# Side-chain substitutions in a minibinder against a RelE/ParE family toxin

A tryptophan, the only one in the target, sits on a strand beside a helical surface of leucines and isoleucines bordered by charged residues. The target is a type II toxin-antitoxin system RelE/ParE family toxin from Bacillota, and the design is a 67-residue minibinder with two helices joined by a loop. All structures and effects on binding are computed, and none has been tested by experiment.

Target sequence: MYDRNVIWSPVVREKLIHFRTERYTPEETLDFISNFIIETEDLLKNRIIGKTYTEEFGKYKGITRVVIKRFRVYYKVIENDVVILAILFPGEK

Starting binder: QKKKKKKKKKKKKKKKIAEAQYEYLKKVILELYFYRGNSKISPAEKKEIDKDINIGKSLIKKLFKSN

The two are predicted to dock like this:
Amino acid sequence: MYDRNVIWSPVVREKLIHFRTERYTPEETLDFISNFIIETEDLLKNRIIGKTYTEEFGKYKGITRVVIKRFRVYYKVIENDVVILAILFPGEK
Amino acid sequence: QKKKKKKKKKKKKKKKIAEAQYEYLKKVILELYFYRGNSKISPAEKKEIDKDINIGKSLIKKLFKSN
């Protein structure tokens, strides 16, 4: 059984590092993003959990997404690597 | 009135310093999470990374619990 290697692109890493919301304290924000990272890695390493969708139009045409904690997570599988290319926050276009 | 204003200014400055320290620690912790997901990381390295993450989280708690 081979675990996939999950690779977070630089753009995604910076977006998550700078995530802030008026709804969360600083500590709650860190917990939320930390858990999101852990859950995303667990789901993508285990291959298939939940429904996926491959975009037919627009900026992400041909790229597969999954929803994790209301974030749209765009990724590509290259051999044993799952490369996370983009994320969209809840309500983001 | 001057004493109240001076105390409020000092409290505001301390809050700005704590927020800057938090943002730095958050960046360090999240970069460690991103790095630990790499399959090339040995179990021993992963354990060391988790220790560093826990230290960072503890420091953040102290930033916001200090009176």
């Amino acid at each position: 059984m081979y675990d996939r290697n999950v690779i977070w692109s630089p753009v995604v890493r910076e977006k998550l590092i700078h995530f802030r919301t008026e709804r969360y304290t600083p500590e709650e924000t860190l917990d939320f993003i930390s858990n999101f990272i852990i859950e995303t890695e667990d789901l993508l390493k285990n291959r298939i959990i939940g429904k996926t969708y491959t975009e037919e139009f627009g900026k992400y045409k041909g790229i597969t997404r999954v929803v994790i904690k209301r974030f749209r997570v765009y990724y590509k599988v290259i051999e044993n690597d799952v490369v996370i290319l983009a994320i969209l926050f809840p309500g983001e276009k | 009135q001057k004493k109240k204003k001076k105390k409020k200014k000092k409290k505001k400055k301390k809050k700005k310093i704590a927020e800057a320290q938090y943002e730095y620690l958050k960046k360090v912790i999240l970069e460690l999470y991103f790095y630990r997901g790499n399959s090339k990381i040995s179990p021993a390295e992963k354990k060391e990374i988790d220790k560093d993450i826990n230290i960072g989280k503890s420091l953040i708690k102290k930033l916001f619990k200090s009176n």

Each mutant is made from the incumbent, the best design so far, and compared with it.

## E23W

E23W, in the binder's first helix, scores level with the starting design. Glu23 forms a salt bridge with the target's Arg20, whereas tryptophan lies against His18 and Arg20. Either the new packing offsets the lost ion pair or neither matters much, and Glu23 stays.

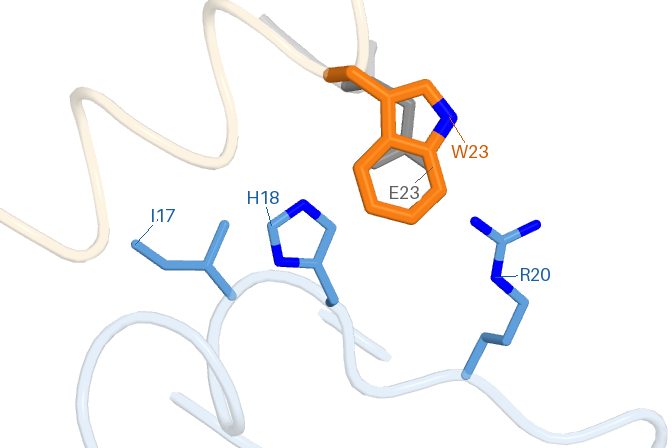
E23W beside target Ile17, His18 and Arg20, with the old side chain gray, the new one orange and target residues blue. Here and below, any dashes link polar atoms that lie close in one sampled model; the text counts only contacts that most of the models share.

## F34D

F34D makes the design far less likely to bind, by the model. Phe34, on the first helix, nestles among the target's Trp8, Arg13, Leu16, Ile17 and Ile37. Aspartate yields no reliable pose, probably because it both vacates this largely nonpolar pocket and brings a charge that is costly to bury.

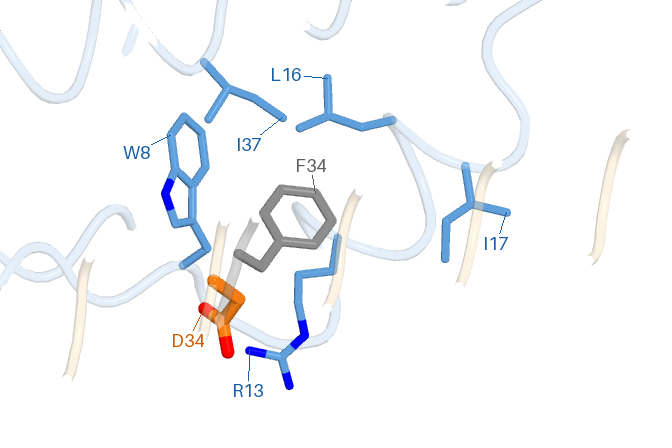
F34D with target Trp8, Arg13, Leu16, Ile17 and Ile37.

## F34K

Lysine at the same position, F34K, is strongly disfavored by the calculation. Again the binder cannot be placed with confidence. Since either sign of charge fares badly, the pocket around the target's Trp8 seems to need a neutral, hydrophobic occupant.

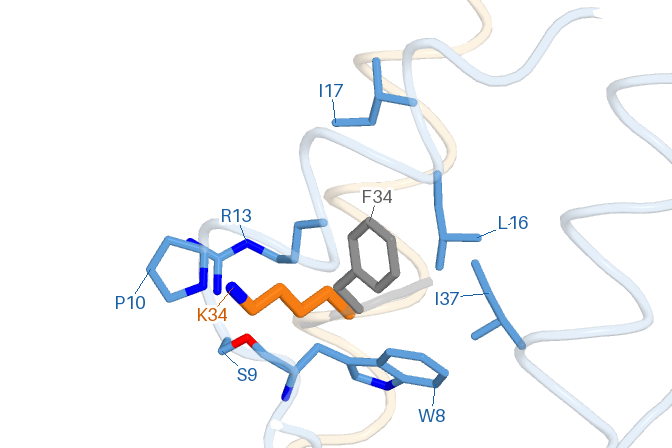
F34K laid onto the earlier design's pose, with target residues including Trp8, Arg13, Leu16, Ile17 and Ile37.

## F34Y

With F34Y, the modelled interaction gets weaker. Tyrosine still meets the target's Trp8, Arg13 and Ile37 but loses Leu16 and Ile17, and binder Lys26 gives up its hydrogen bond to the backbone of target Phe19. The added hydroxyl may shift the ring away from the pocket's aliphatic wall.

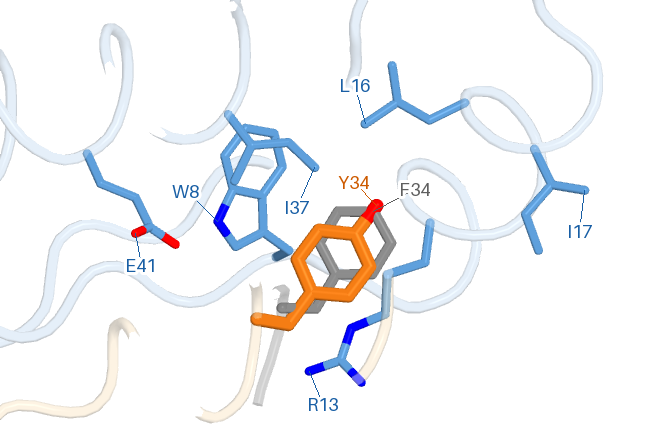
F34Y among target Trp8, Arg13, Leu16, Ile17, Ile37 and Glu41.

## G37S

G37S, near the end of the first helix, scores above the starting design and becomes the incumbent. Glycine only grazes the target. Serine rests against the target's Val6 and Glu41 and hydrogen bonds to Trp8, while its backbone bonds to Lys45. Binder Arg36 also gains a salt bridge with Glu41. A small hydroxyl-bearing side chain appears to suit this partly polar edge.

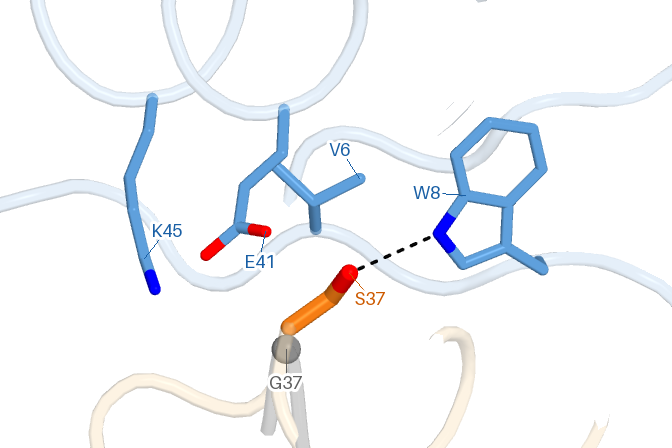
G37S with target Val6, Trp8, Glu41 and Lys45.

## K46Y

The calculation is indifferent to K46Y, in the second helix, so Lys46 remains. Tyrosine removes a positive charge close to the target's Lys45 but only brushes Glu41, and binder Leu30 and Ser39 lose some packing. Any relief of repulsion seems small or cancelled out.

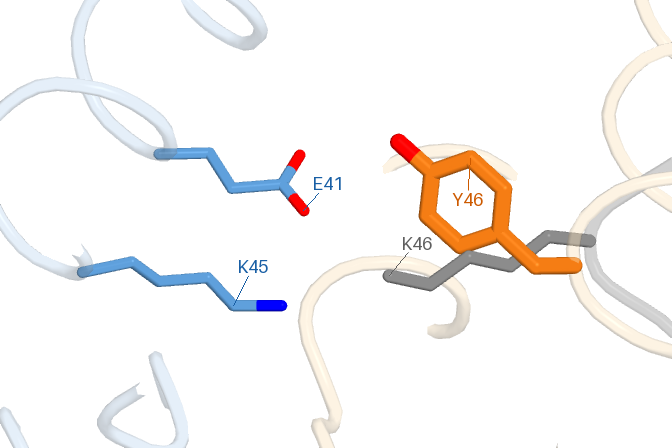
K46Y near target Glu41 and Lys45.

## S39D

The loop substitution S39D scores far below the incumbent. Aspartate keeps serine's backbone hydrogen bond and packing with the target's Asn5. Elsewhere, binder Glu31 loses its salt bridge to target Arg13, and binder Ser37 its packing against Val6. The added negative charge may be unwelcome, but the contacts do not explain so large a drop.

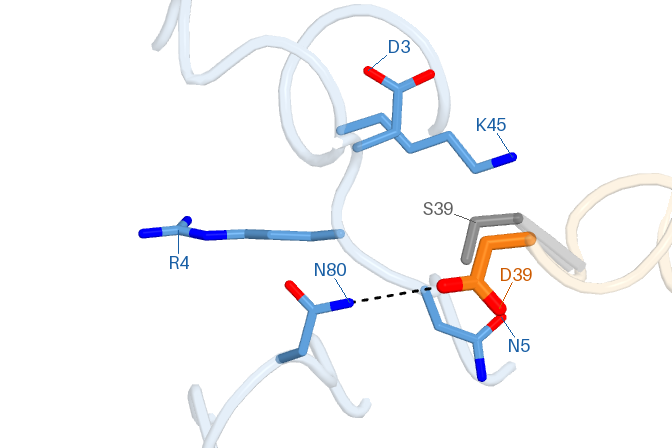
S39D with target Asp3, Arg4, Asn5, Lys45 and Asn80.

## F34W

The F34W mutant is much less likely to bind, by the model. Tryptophan reaches the same target residues as phenylalanine, but the salt bridges from binder Lys27 and Glu31 to target Glu14 and Arg13 disappear, while binder Lys61 comes against Glu27. The larger ring may fit only by reseating the binder.

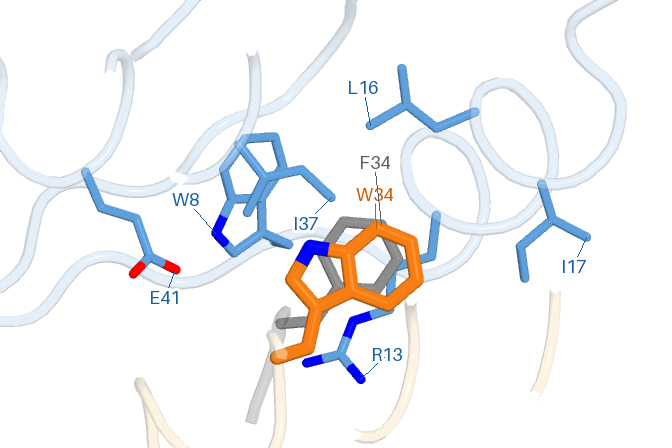
F34W among target Trp8, Arg13, Leu16, Ile17, Ile37 and Glu41.

## S39N

S39N is favored by the calculation and joins G37S in the incumbent. Asparagine retains the backbone hydrogen bond to the target's Asn5, and the gains come next door: binder Ser37 adds hydrogen bonds with Asn5 and the Val6 backbone, and binder Asn38 settles against Ile7. The neutral amide may help this segment lie along the target's strand.

The binder's Lys27 and Glu31 salt bridges are both lost. Losing the Glu31 bridge is therefore unlikely, by itself, to explain the S39D result.

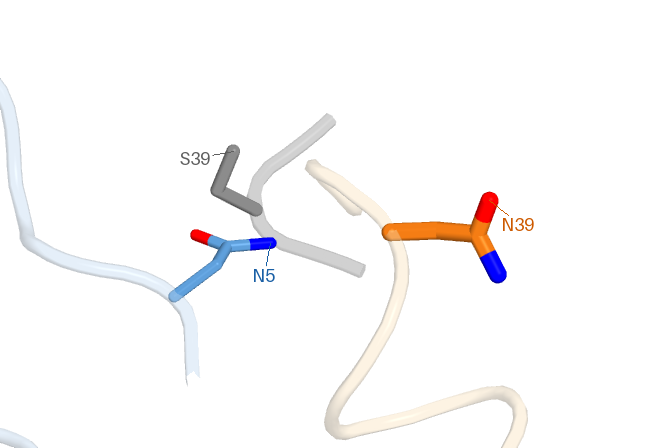
S39N beside target Asn5, with the old binder laid onto the new pose.

## K26F

The modelled interaction gets stronger with K26F, which is carried forward with G37S + S39N. Lys26, on the first helix, hydrogen bonds to the target's backbone at Ile17 and Phe19 in the starting design, but holds its charge near Arg20. Phenylalanine instead fits against Ile17, Arg20, Thr29, Leu30 and Ile33 of the target, and the binder's own Leu30 now reaches Leu16 and Ile37. Broader nonpolar burial and less repulsion probably outweigh the lost hydrogen bonds, including those from binder Ser37 to Asn5 and Trp8.

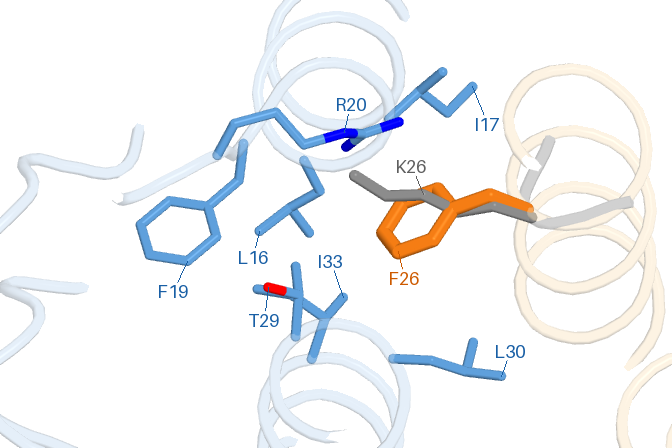
K26F with target Leu16, Ile17, Phe19, Arg20, Thr29, Leu30 and Ile33.

## K27R

K27R leaves the modelled interaction essentially unchanged and is not kept. Both side chains lean on the target's Ile17 from the first helix, and arginine adds a salt bridge with Glu14. Binder Ser37 also recovers its bonds to Asn5 and Trp8. Competition from water may limit what these polar contacts are worth.

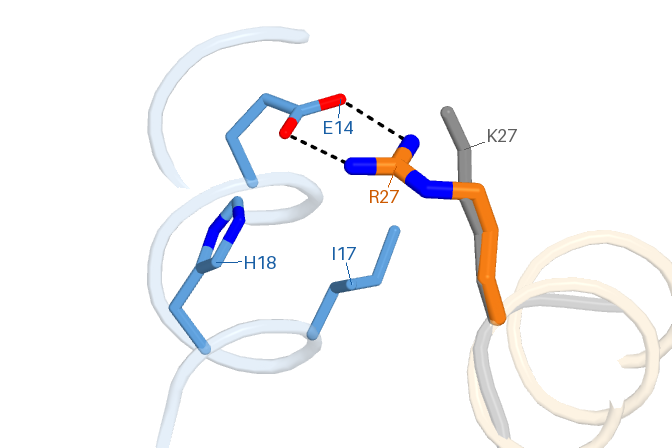
K27R near target Glu14, Ile17 and His18.

## Y33L

Y33L, also in the first helix, scores about the same as the incumbent, which retains Tyr33. Leucine covers the target's Ser34, Ile37 and Ile38 just as tyrosine does, with some exchange of contacts at binder Ser37 and Asn38. This patch apparently accepts nonpolar bulk without requiring a ring.

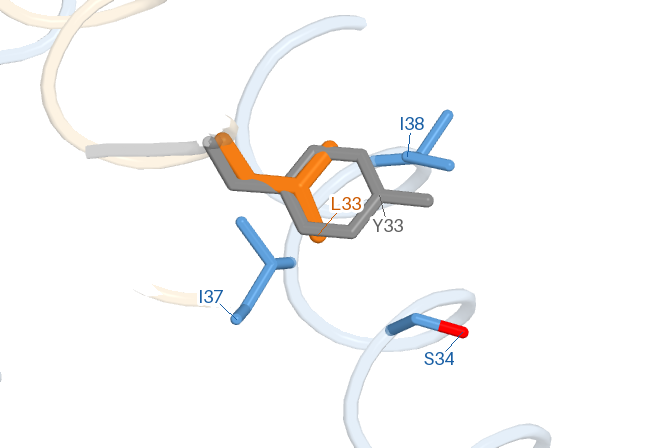
Y33L with target Ser34, Ile37 and Ile38.

## K40E

Reversing a loop charge with K40E makes binding neither more nor less likely, by the model. Both residues merely skim the target's Asn5, which suggests a peripheral position. Binder Asn39 loses its backbone bond to Asn5 at no evident cost, and the incumbent stands.

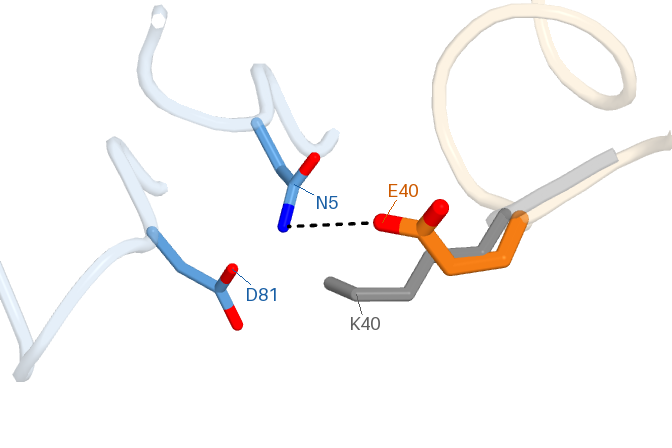
K40E near target Asn5 and Asp81.

## F64M

F64M, late in the second helix, is neutral in the calculation and is not adopted. Phenylalanine rests on the target's Pro26, and methionine keeps that contact while extending to Glu27. A flexible hydrophobic side chain seems to cover the proline about as well as a ring.

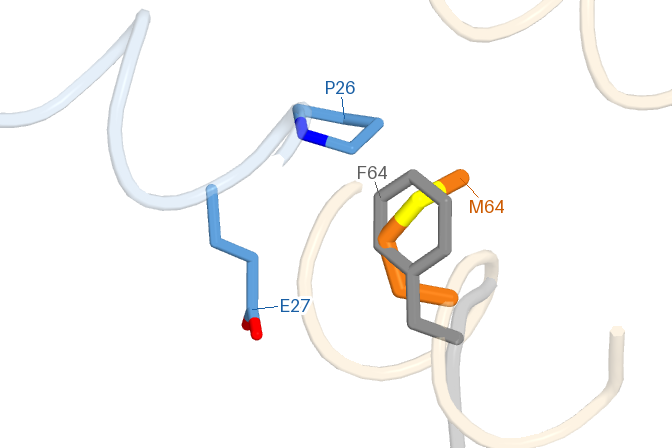
F64M beside target Pro26 and Glu27.

## L30E

The calculation heavily disfavors L30E. The binder's Leu30 lies between Phe26 and Phe34 on one face of the first helix, against the target's Leu16, Ile17, Ile33 and Ile37. With glutamate no dependable pose emerges, presumably because these aliphatic side chains offer a carboxylate nothing to replace its water.

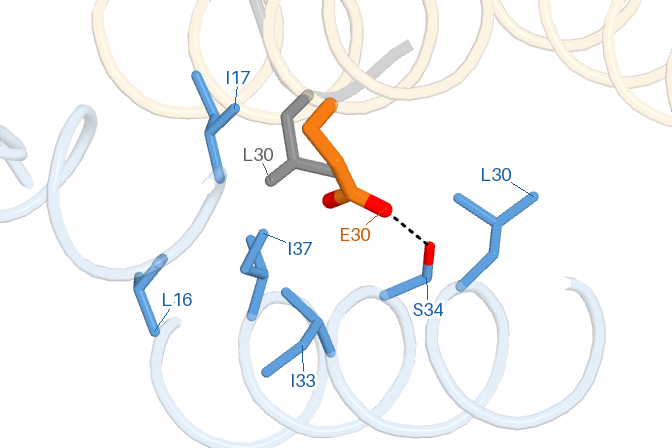
Binder L30E with target Leu16, Ile17, Leu30, Ile33, Ser34 and Ile37.

## S37V

With S37V, the modelled interaction gets much weaker. Serine hydrogen bonds to the target's Val6 backbone and to Glu41, whereas valine keeps only the packing against Glu41. The neighboring binder residues lose polar contacts too: Arg36 with Glu41, Asn38 with the Trp8 backbone, and Asn39 with Asn5. The missing hydroxyl, the added branching or both could be responsible.

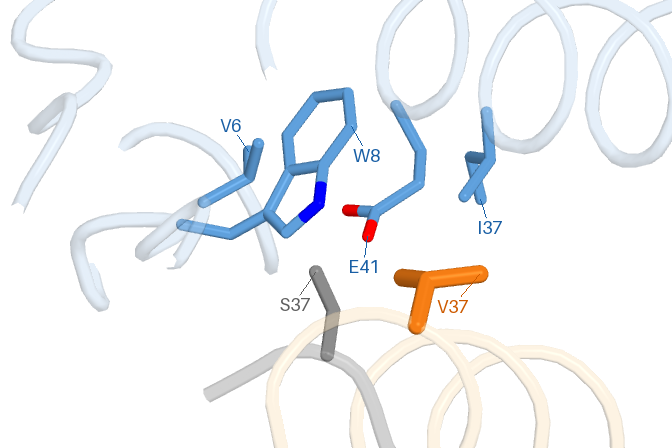
S37V with target Val6, Trp8, Ile37 and Glu41.

## K26F + G37S + S39N

The best design overall carries K26F + G37S + S39N. It scores far above the starting design, and its interface is predicted with confidence.

Final binder: QKKKKKKKKKKKKKKKIAEAQYEYLFKVILELYFYRSNNKISPAEKKEIDKDINIGKSLIKKLFKSN

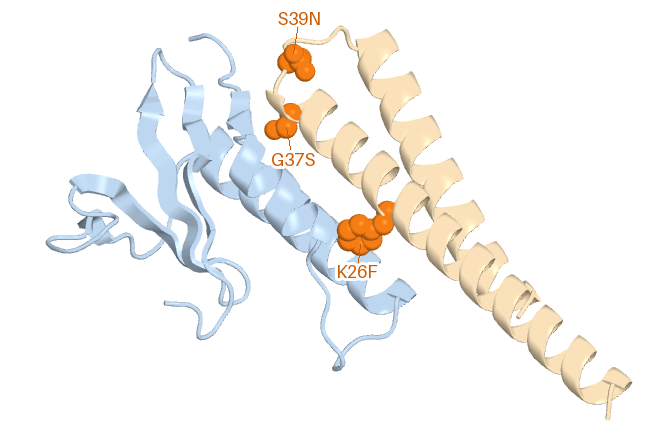
The final complex, with the target pale blue, the binder pale orange and the K26F + G37S + S39N side chains as orange spheres.

The predictions favor a hydrophobic stripe of Phe26, Leu30 and Phe34 along the binder's first helix, covering the target's Leu16, Ile17, Ile33 and Ile37 and reaching Trp8. Position 34 is selective, with phenylalanine preferred to both tyrosine and tryptophan. Beside the stripe, they favor small, neutral, polar residues, serine at 37 and asparagine at 39, in a binder segment that hydrogen bonds to the target's strand from Asn5 to Trp8 and engages Glu41.

Binder positions 23, 27, 33, 40, 46 and 64 each tolerate the one alternative tried, and an extra salt bridge at the rim brings no predicted gain. The things to avoid, by the model, are charge within the hydrophobic stripe, a larger or more polar ring at 34, valine at 37 and aspartate at 39.